# Tuning a minibinder against a Dabb family protein

Target, a Dabb family protein from Oscillospiraceae: MIHYLLLKFKPGFFSDEVFSMAVEVFTGIGKALAGIEDVQVSRNCIPRDTNADLLVRMTLEGHEALEAYLEHPLHRSFAEEIEPCISRRLTFDCMEMERLERRETS

Starting binder, 76 residues long: QSKRERIIELAKEAGMSPRQIRYIMSMDDDEEFYRLVRFIVRMLLIRIKRSSSSSSSSESEEIERLARRLARLVSQ

The predicted pose of the binder on its target:
Amino acid sequence: MIHYLLLKFKPGFFSDEVFSMAVEVFTGIGKALAGIEDVQVSRNCIPRDTNADLLVRMTLEGHEALEAYLEHPLHRSFAEEIEPCISRRLTFDCMEMERLERRETS
Amino acid sequence: QSKRERIIELAKEAGMSPRQIRYIMSMDDDEEFYRLVRFIVRMLLIRIKRSSSSSSSSESEEIERLARRLARLVSQ
Repeated sequence: MIHYLLLKFKPGFFSDEVFSMAVEVFTGIGKALAGIEDVQVSRNCIPRDTNADLLVRMTLEGHEALEAYLEHPLHRSFAEEIEPCISRRLTFDCMEMERLERRETS
Repeated sequence: QSKRERIIELAKEAGMSPRQIRYIMSMDDDEEFYRLVRFIVRMLLIRIKRSSSSSSSSESEEIERLARRLARLVSQ
């Protein structure tokens, strides 16, 4: 199962320091919990009003890993700390493979 | 001079951006104001730590002292 987190920050509140903190938090959670792999933290590279600033992606073994991640002290602390600084938060969870005609070169 | 006003003065001296200053000054709720300032202080300290590990200057040391004073003021 793949978990996505997208964050958009208020003007002037996304910085290299925020990015570094996110990298430390999410990689730290991935190291602390079994069932989390392929943690990725990325910046938005296309400046558009519809784009977020930060993407977090990880592979979770199942719902238990998702629940442990959400309840982890580092996750809760990070979410509480950034709440006043973000303008939008979206999450998305999907299976690792879904069949699409275009993706299967059909 | 109120505690909030002292915090804003220190934040300006520590290099908080004008956009950030304007935004925190618009906060009606004191709790939310302190949460935003604590966030910014943490980011300033991270920046200073990264800079001092590569080089040291009197400007960086002064900004670090201001950021630490701000952190104490916000925590009390």

The site comprised three parts of the target: a loop carrying K10, P11, G12 and F13, a helix bearing E17, V18, S20 and M21, and a helical stretch from E80 to C85. Together they mixed hydrophobic side chains with several acidic ones.

All structures and binding effects described here were computed rather than measured, however believable they may seem. The starting binder, which could not be placed reliably on the target, served as the first baseline. Each mutant was made from the current baseline and compared with it.

## Helix 3 and the middle of the site

F39P+I46A lowered predicted affinity and was discarded. Neither it nor the starting binder had a dependable bound structure, so contacts could not explain the drop. Both substitutions removed hydrophobic bulk from binder helix 3, and proline, which lacks a backbone NH, may also have disrupted that helix.

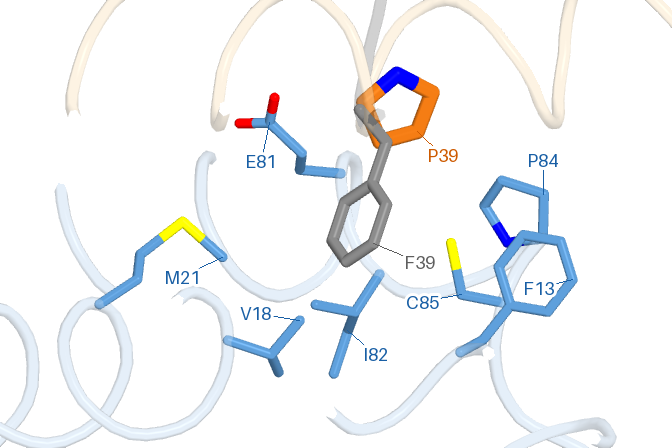
F39P near target F13, V18, E81 and C85, with the old side chain gray, the new one orange and target residues blue. These views use one predicted model apiece and draw its polar contacts as dashes; the description keeps to bonds found in a majority of the models.

With R42H+M43V, predicted affinity rose, and the pair entered the baseline. The binder now had a defined position: its H42 lay against target M21 and E81 and hydrogen-bonded to E81, while its V43 rested on target E17. Shorter side chains may have let helix 3 settle against the target, though neither substitution was tested alone.

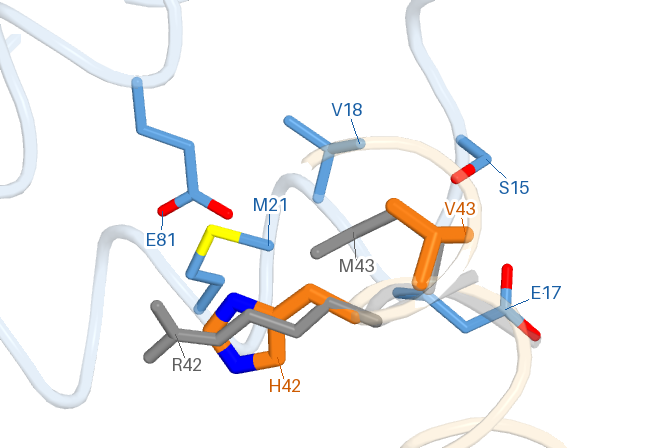
R42H+M43V beside target E17, V18, M21 and E81.

## Helices 2 and 3 across the target's loop and helices

Computed binding went up with Q20A+L45F, which was carried forward. In binder helix 2, Q20 had touched target F13 and hydrogen-bonded to the backbone of G12; A20 gave up that bond and nestled against both residues. Binder position 45 made no lasting contact in either form, while binder E32 gained a salt bridge to target K10. Alanine plausibly allowed a closer fit to the loop, but an indirect contribution from F45 remained possible.

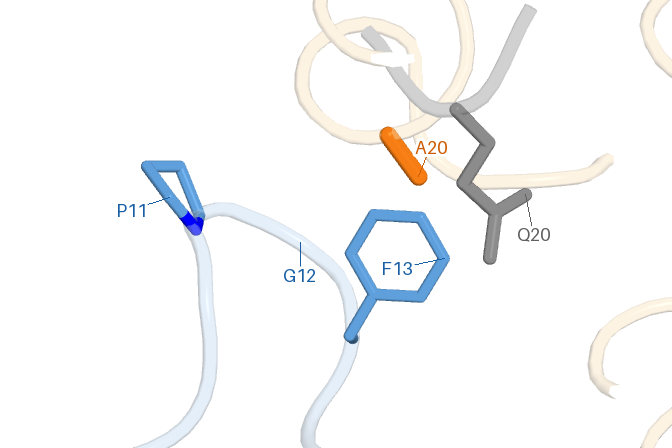
Q20A next to target P11, G12 and F13.

F39M+R50L was predicted to impair binding severely and was dropped. Binder F39 had sat among target F13, V18, E81 and C85, linking all three parts of the site, whereas binder R50 had only grazed target D16 and E17. The mutant could no longer be placed reliably. Exchanging a rigid ring for flexible methionine seemed the likelier cause, although the pairing left that unproven.

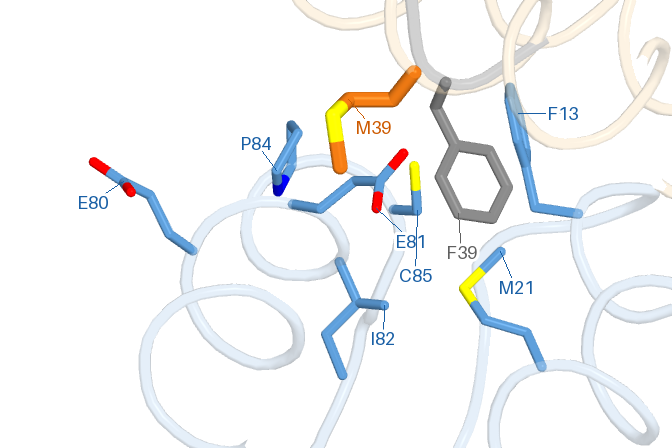
F39M laid onto the earlier baseline's pose, among target F13, M21, E81 and C85.

Predicted affinity rose with R50H+S53A, making it the baseline. Binder H50 brushed target S20 instead of D16 and E17, and position 53 still had no steady partner. Binder E32 lost its salt bridge to target K10, and binder I40 lost its packing against target F13. These contacts did not explain the gain, though alanine's preference for helices may have helped.

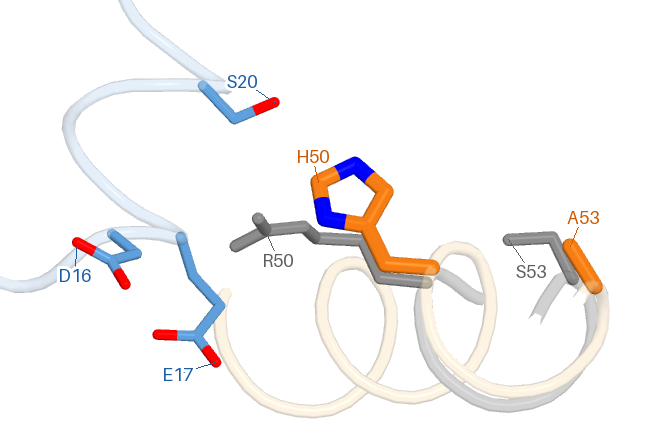
R50H+S53A with target D16, E17 and S20.

A20E+F39E+R47A sent computed binding sharply down and was not kept. In the baseline, binder A20 had fitted against target G12 and F13, F39 had filled the central patch, and R47 had formed a salt bridge with target E17. No credible bound arrangement remained. Adding two carboxylates and removing a positive charge probably suited this acidic, partly hydrophobic surface poorly.

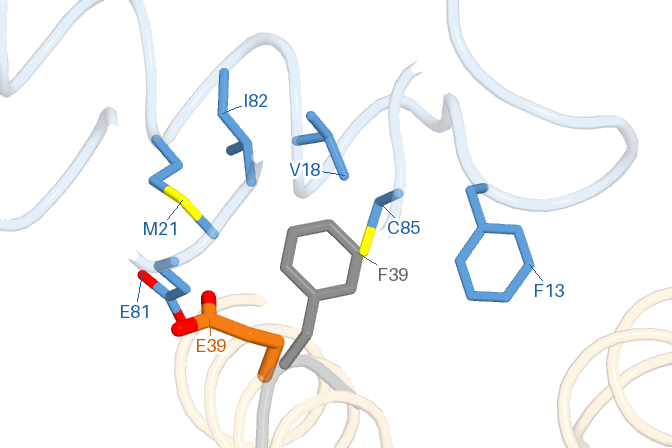
F39E overlaid on the earlier baseline's pose, near target F13, V18, E81 and C85.

For I24E+E32R+I46F, predicted affinity fell steeply, leaving the baseline as it was. Binder I46 had leaned on target E17 and M21, while binder I24 and E32 had only skimmed target F13 and P84, respectively. The mutant's position on the target became uncertain. A ring at 46 may have been too bulky, or a charge at 24 may have disturbed the binder's own packing; the three effects could not be separated.

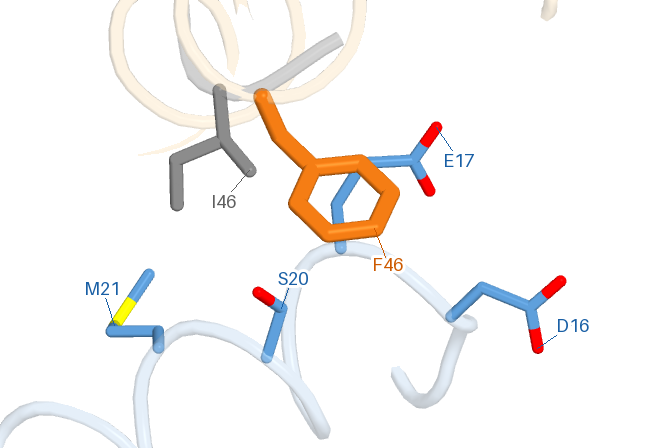
I46F laid onto the earlier baseline's pose, beside target E17, S20 and M21.

## Around the target's E80 to C85 stretch

R35Q was predicted to impair binding, so arginine stayed. Binder R35 had hydrogen-bonded to the backbone of target E80, formed a salt bridge with E83 and lain against P84. The shorter, neutral glutamine kept only the P84 contact. New packing elsewhere, by binder Y23, F39 and I40 on target P11, M21 and F13 respectively, did not compensate. Because this substitution came alone, it pointed to arginine's reach and charge as useful here.

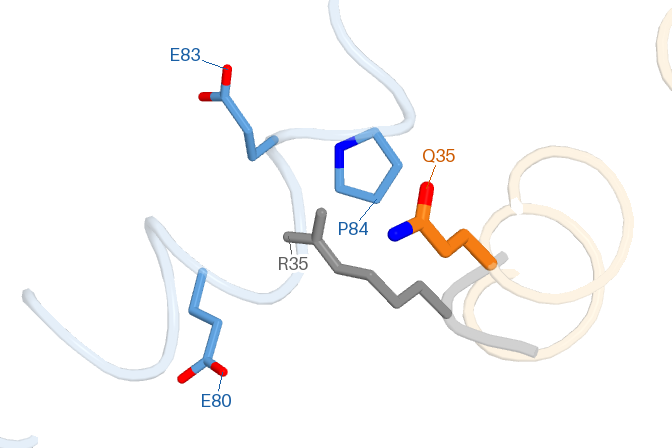
R35Q beside target E80, E83 and P84.

A large fall in predicted affinity followed A20R+F39Y+I46Q, which was set aside. The mutant had no trustworthy placement after changes to three packing positions: binder A20 on the target loop, F39 in the center, and I46 on target E17 and M21. Tyrosine kept the ring but added a hydroxyl that may have been costly to bury. The long arginine or the polar glutamine could equally have been responsible.

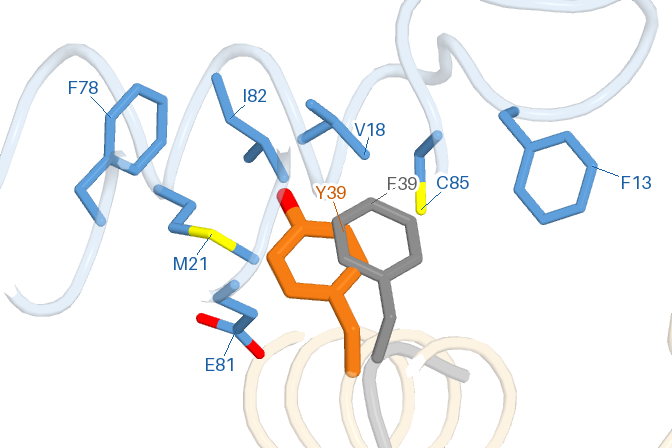
F39Y overlaid on the earlier baseline's pose, among target F13, V18, F78, E81 and I82.

Computed binding went far down with R38P+H42R+S54A, and the baseline stood. Binder H42 had packed against target M21 and hydrogen-bonded to E81, while binder R38 had just reached E81 and S54 had no regular contact. The mutant lacked a well-defined binding mode. Restoring arginine at 42 undid part of an earlier gain, but a proline within helix 3 could have been damaging enough by itself.

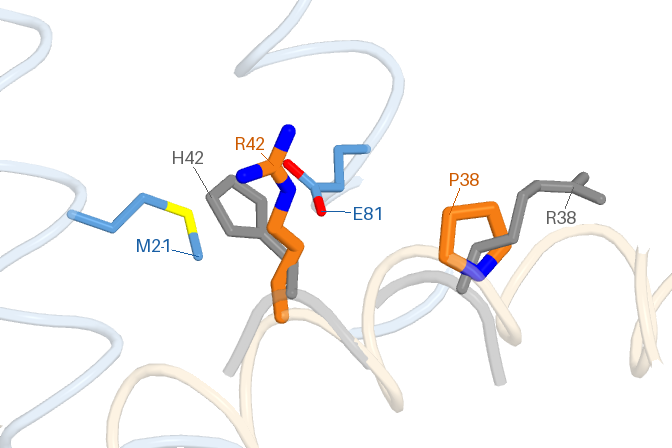
R38P+H42R laid onto the earlier baseline's pose, with target M21 and E81.

## The target's K10 to F13 loop and its neighbors

S17D raised predicted affinity greatly and joined the baseline. This binder loop residue, just ahead of helix 2, touched target G12 both before and after. The contacts changed elsewhere: binder R19 gained packing on target G12 and binder I24 on target F13, while binder L36 lost target C85. Aspartate often stabilizes the start of a helix by accepting hydrogen bonds from exposed backbone NH groups. Serine can do this too, but the added charge may have steadied helix 2 further.

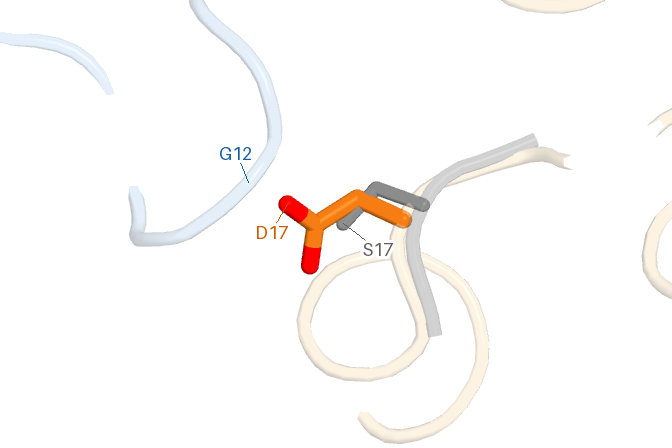
S17D next to target G12.

With A20F+F39L+I46H, predicted affinity fell heavily, and the mutant was discarded. The packing of binder A20, F39 and I46 gave way to a complex that could not be modelled with confidence. Leucine kept position 39 hydrophobic but offered less surface, while phenylalanine at 20 may have crowded the target loop and histidine made 46 more polar. Any of these could have contributed.

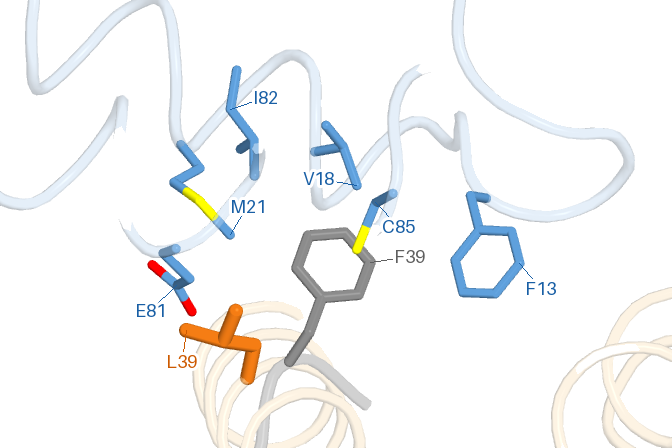
F39L overlaid on the earlier baseline's pose, near target F13, V18, E81 and C85.

R4K+L36I+R69Q was predicted to improve binding, and all three substitutions were kept. Binder L36 had contacted target F13 and P84; I36 retained both and also reached C85. Binder E32 settled onto target P84, although binder I24 lost its packing on target F13. Positions 4 and 69, in binder helices 1 and 4, had no persistent target contact. Isoleucine's different branching was thus the most direct explanation, but it was not isolated.

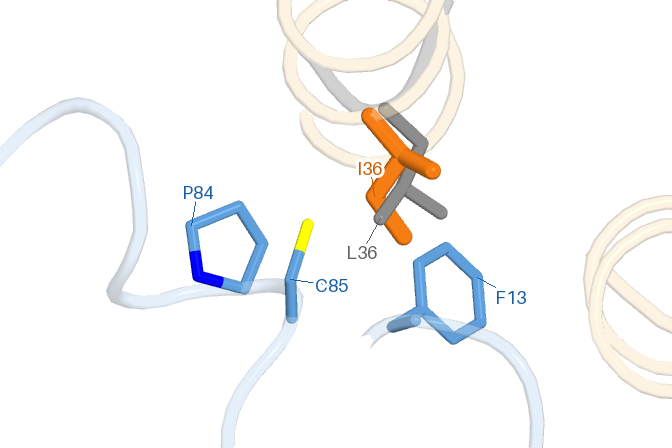
L36I among target F13, P84 and C85.

Y23E+F33I left computed binding about level and was not adopted. Binder Y23 had hydrogen-bonded to target K10 and lain against K10 and F13; E23 kept that packing and formed a salt bridge with the lysine. Position 33 had no steady partner either way. Binder R35 gained packing on target E83, while binder E32 and I36 lost target P84 and C85, respectively, so gains and losses may have cancelled.

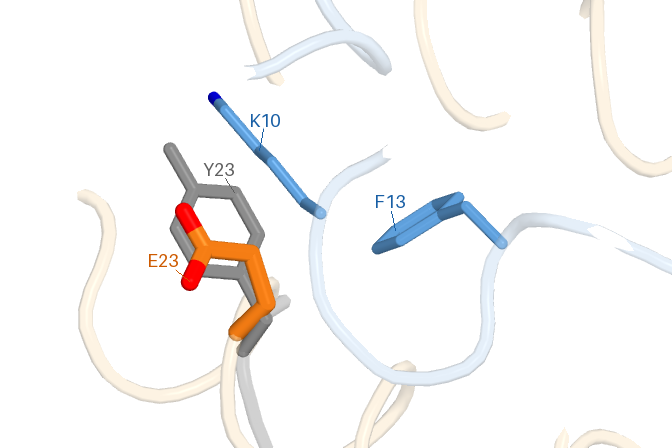
Y23E beside target K10 and F13.

## The rim near target S20 and the binder's outer helices

Predicted affinity hardly moved with K12R+H50K, so the baseline was retained. Binder position 12 made no consistent target contact, while K50 replaced histidine's glancing touch on target S20 with a hydrogen bond. Such a bond at the rim probably competed with water and restrained a flexible side chain, leaving little net benefit.

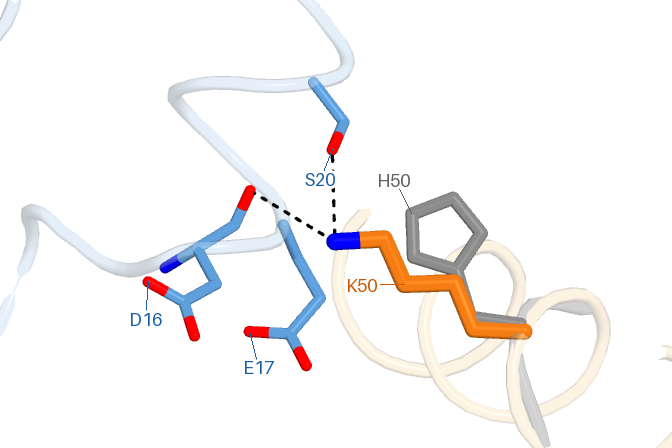
H50K near target D16, E17 and S20.

E64H+R68E made no appreciable difference to computed binding and was not carried forward. Both positions lay in binder helix 4 and had no stable contact with the target before or after, which probably explained why changing their charges mattered so little.

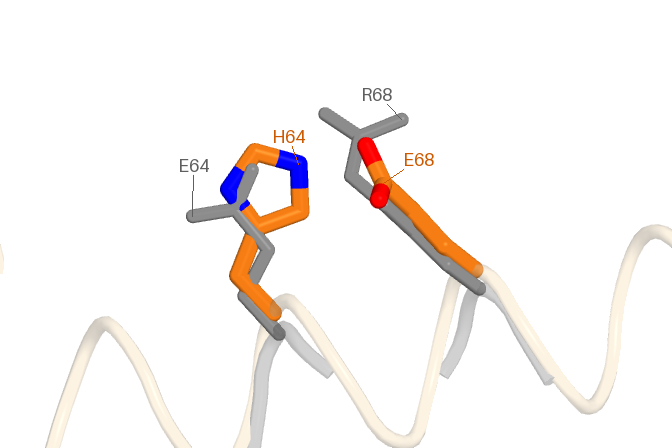
E64H+R68E, with no target residue close enough to be drawn.

After I46V+H50K, predicted affinity stayed much the same, and the baseline held. Binder V46 preserved isoleucine's contacts with target E17 and M21, K50 again hydrogen-bonded to target S20, and binder F39 added packing on target M21 and I82. Valine, branched like isoleucine but one carbon smaller, appeared to be an adequate replacement, while the extra contacts brought no evident advantage.

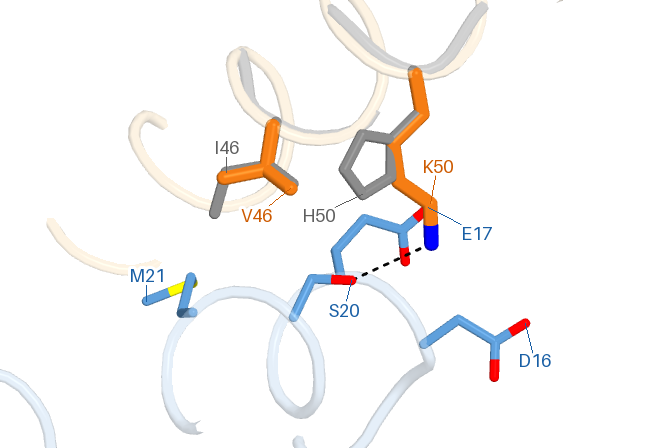
I46V+H50K beside target D16, E17, S20 and M21.

## The whole interface

The best design carried R4K+S17D+Q20A+L36I+R42H+M43V+L45F+R50H+S53A+R69Q. Its predicted affinity was far above that of the starting binder, and its interface was modelled with confidence.

Final binder: QSKKERIIELAKEAGMDPRAIRYIMSMDDDEEFYRIVRFIVHVLFIRIKHSSASSSSSESEEIERLARQLARLVSQ

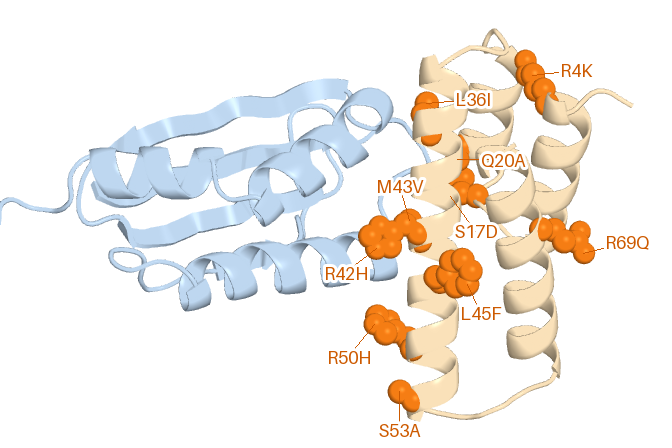
The final complex, with the target pale blue, the binder pale orange and side chains that differ from the start shown as orange spheres.

The predictions favored a hydrophobic face on binder helix 3: phenylalanine at 39 against target F13, V18, E81 and C85, flanked by branched aliphatic residues at 36, 43 and 46. Around it, they favored partners for the target's glutamates, with histidine at 42 for E81, arginine at 47 for E17 and arginine at 35 for E83. Facing the target loop, they favored aspartate at binder position 17, a small residue at 20, and a side chain at 23 able to pair with target K10. Only the preferences at 17 and 35 rested on single substitutions.

The predictions disfavored losing the arginine at 35 and, on the evidence of combined substitutions, proline in helix 3, large or charged residues at 20, and aromatic or polar residues at 46. Every mutant that replaced F39 also had lower predicted affinity, always alongside other changes, so keeping that phenylalanine was the safest choice.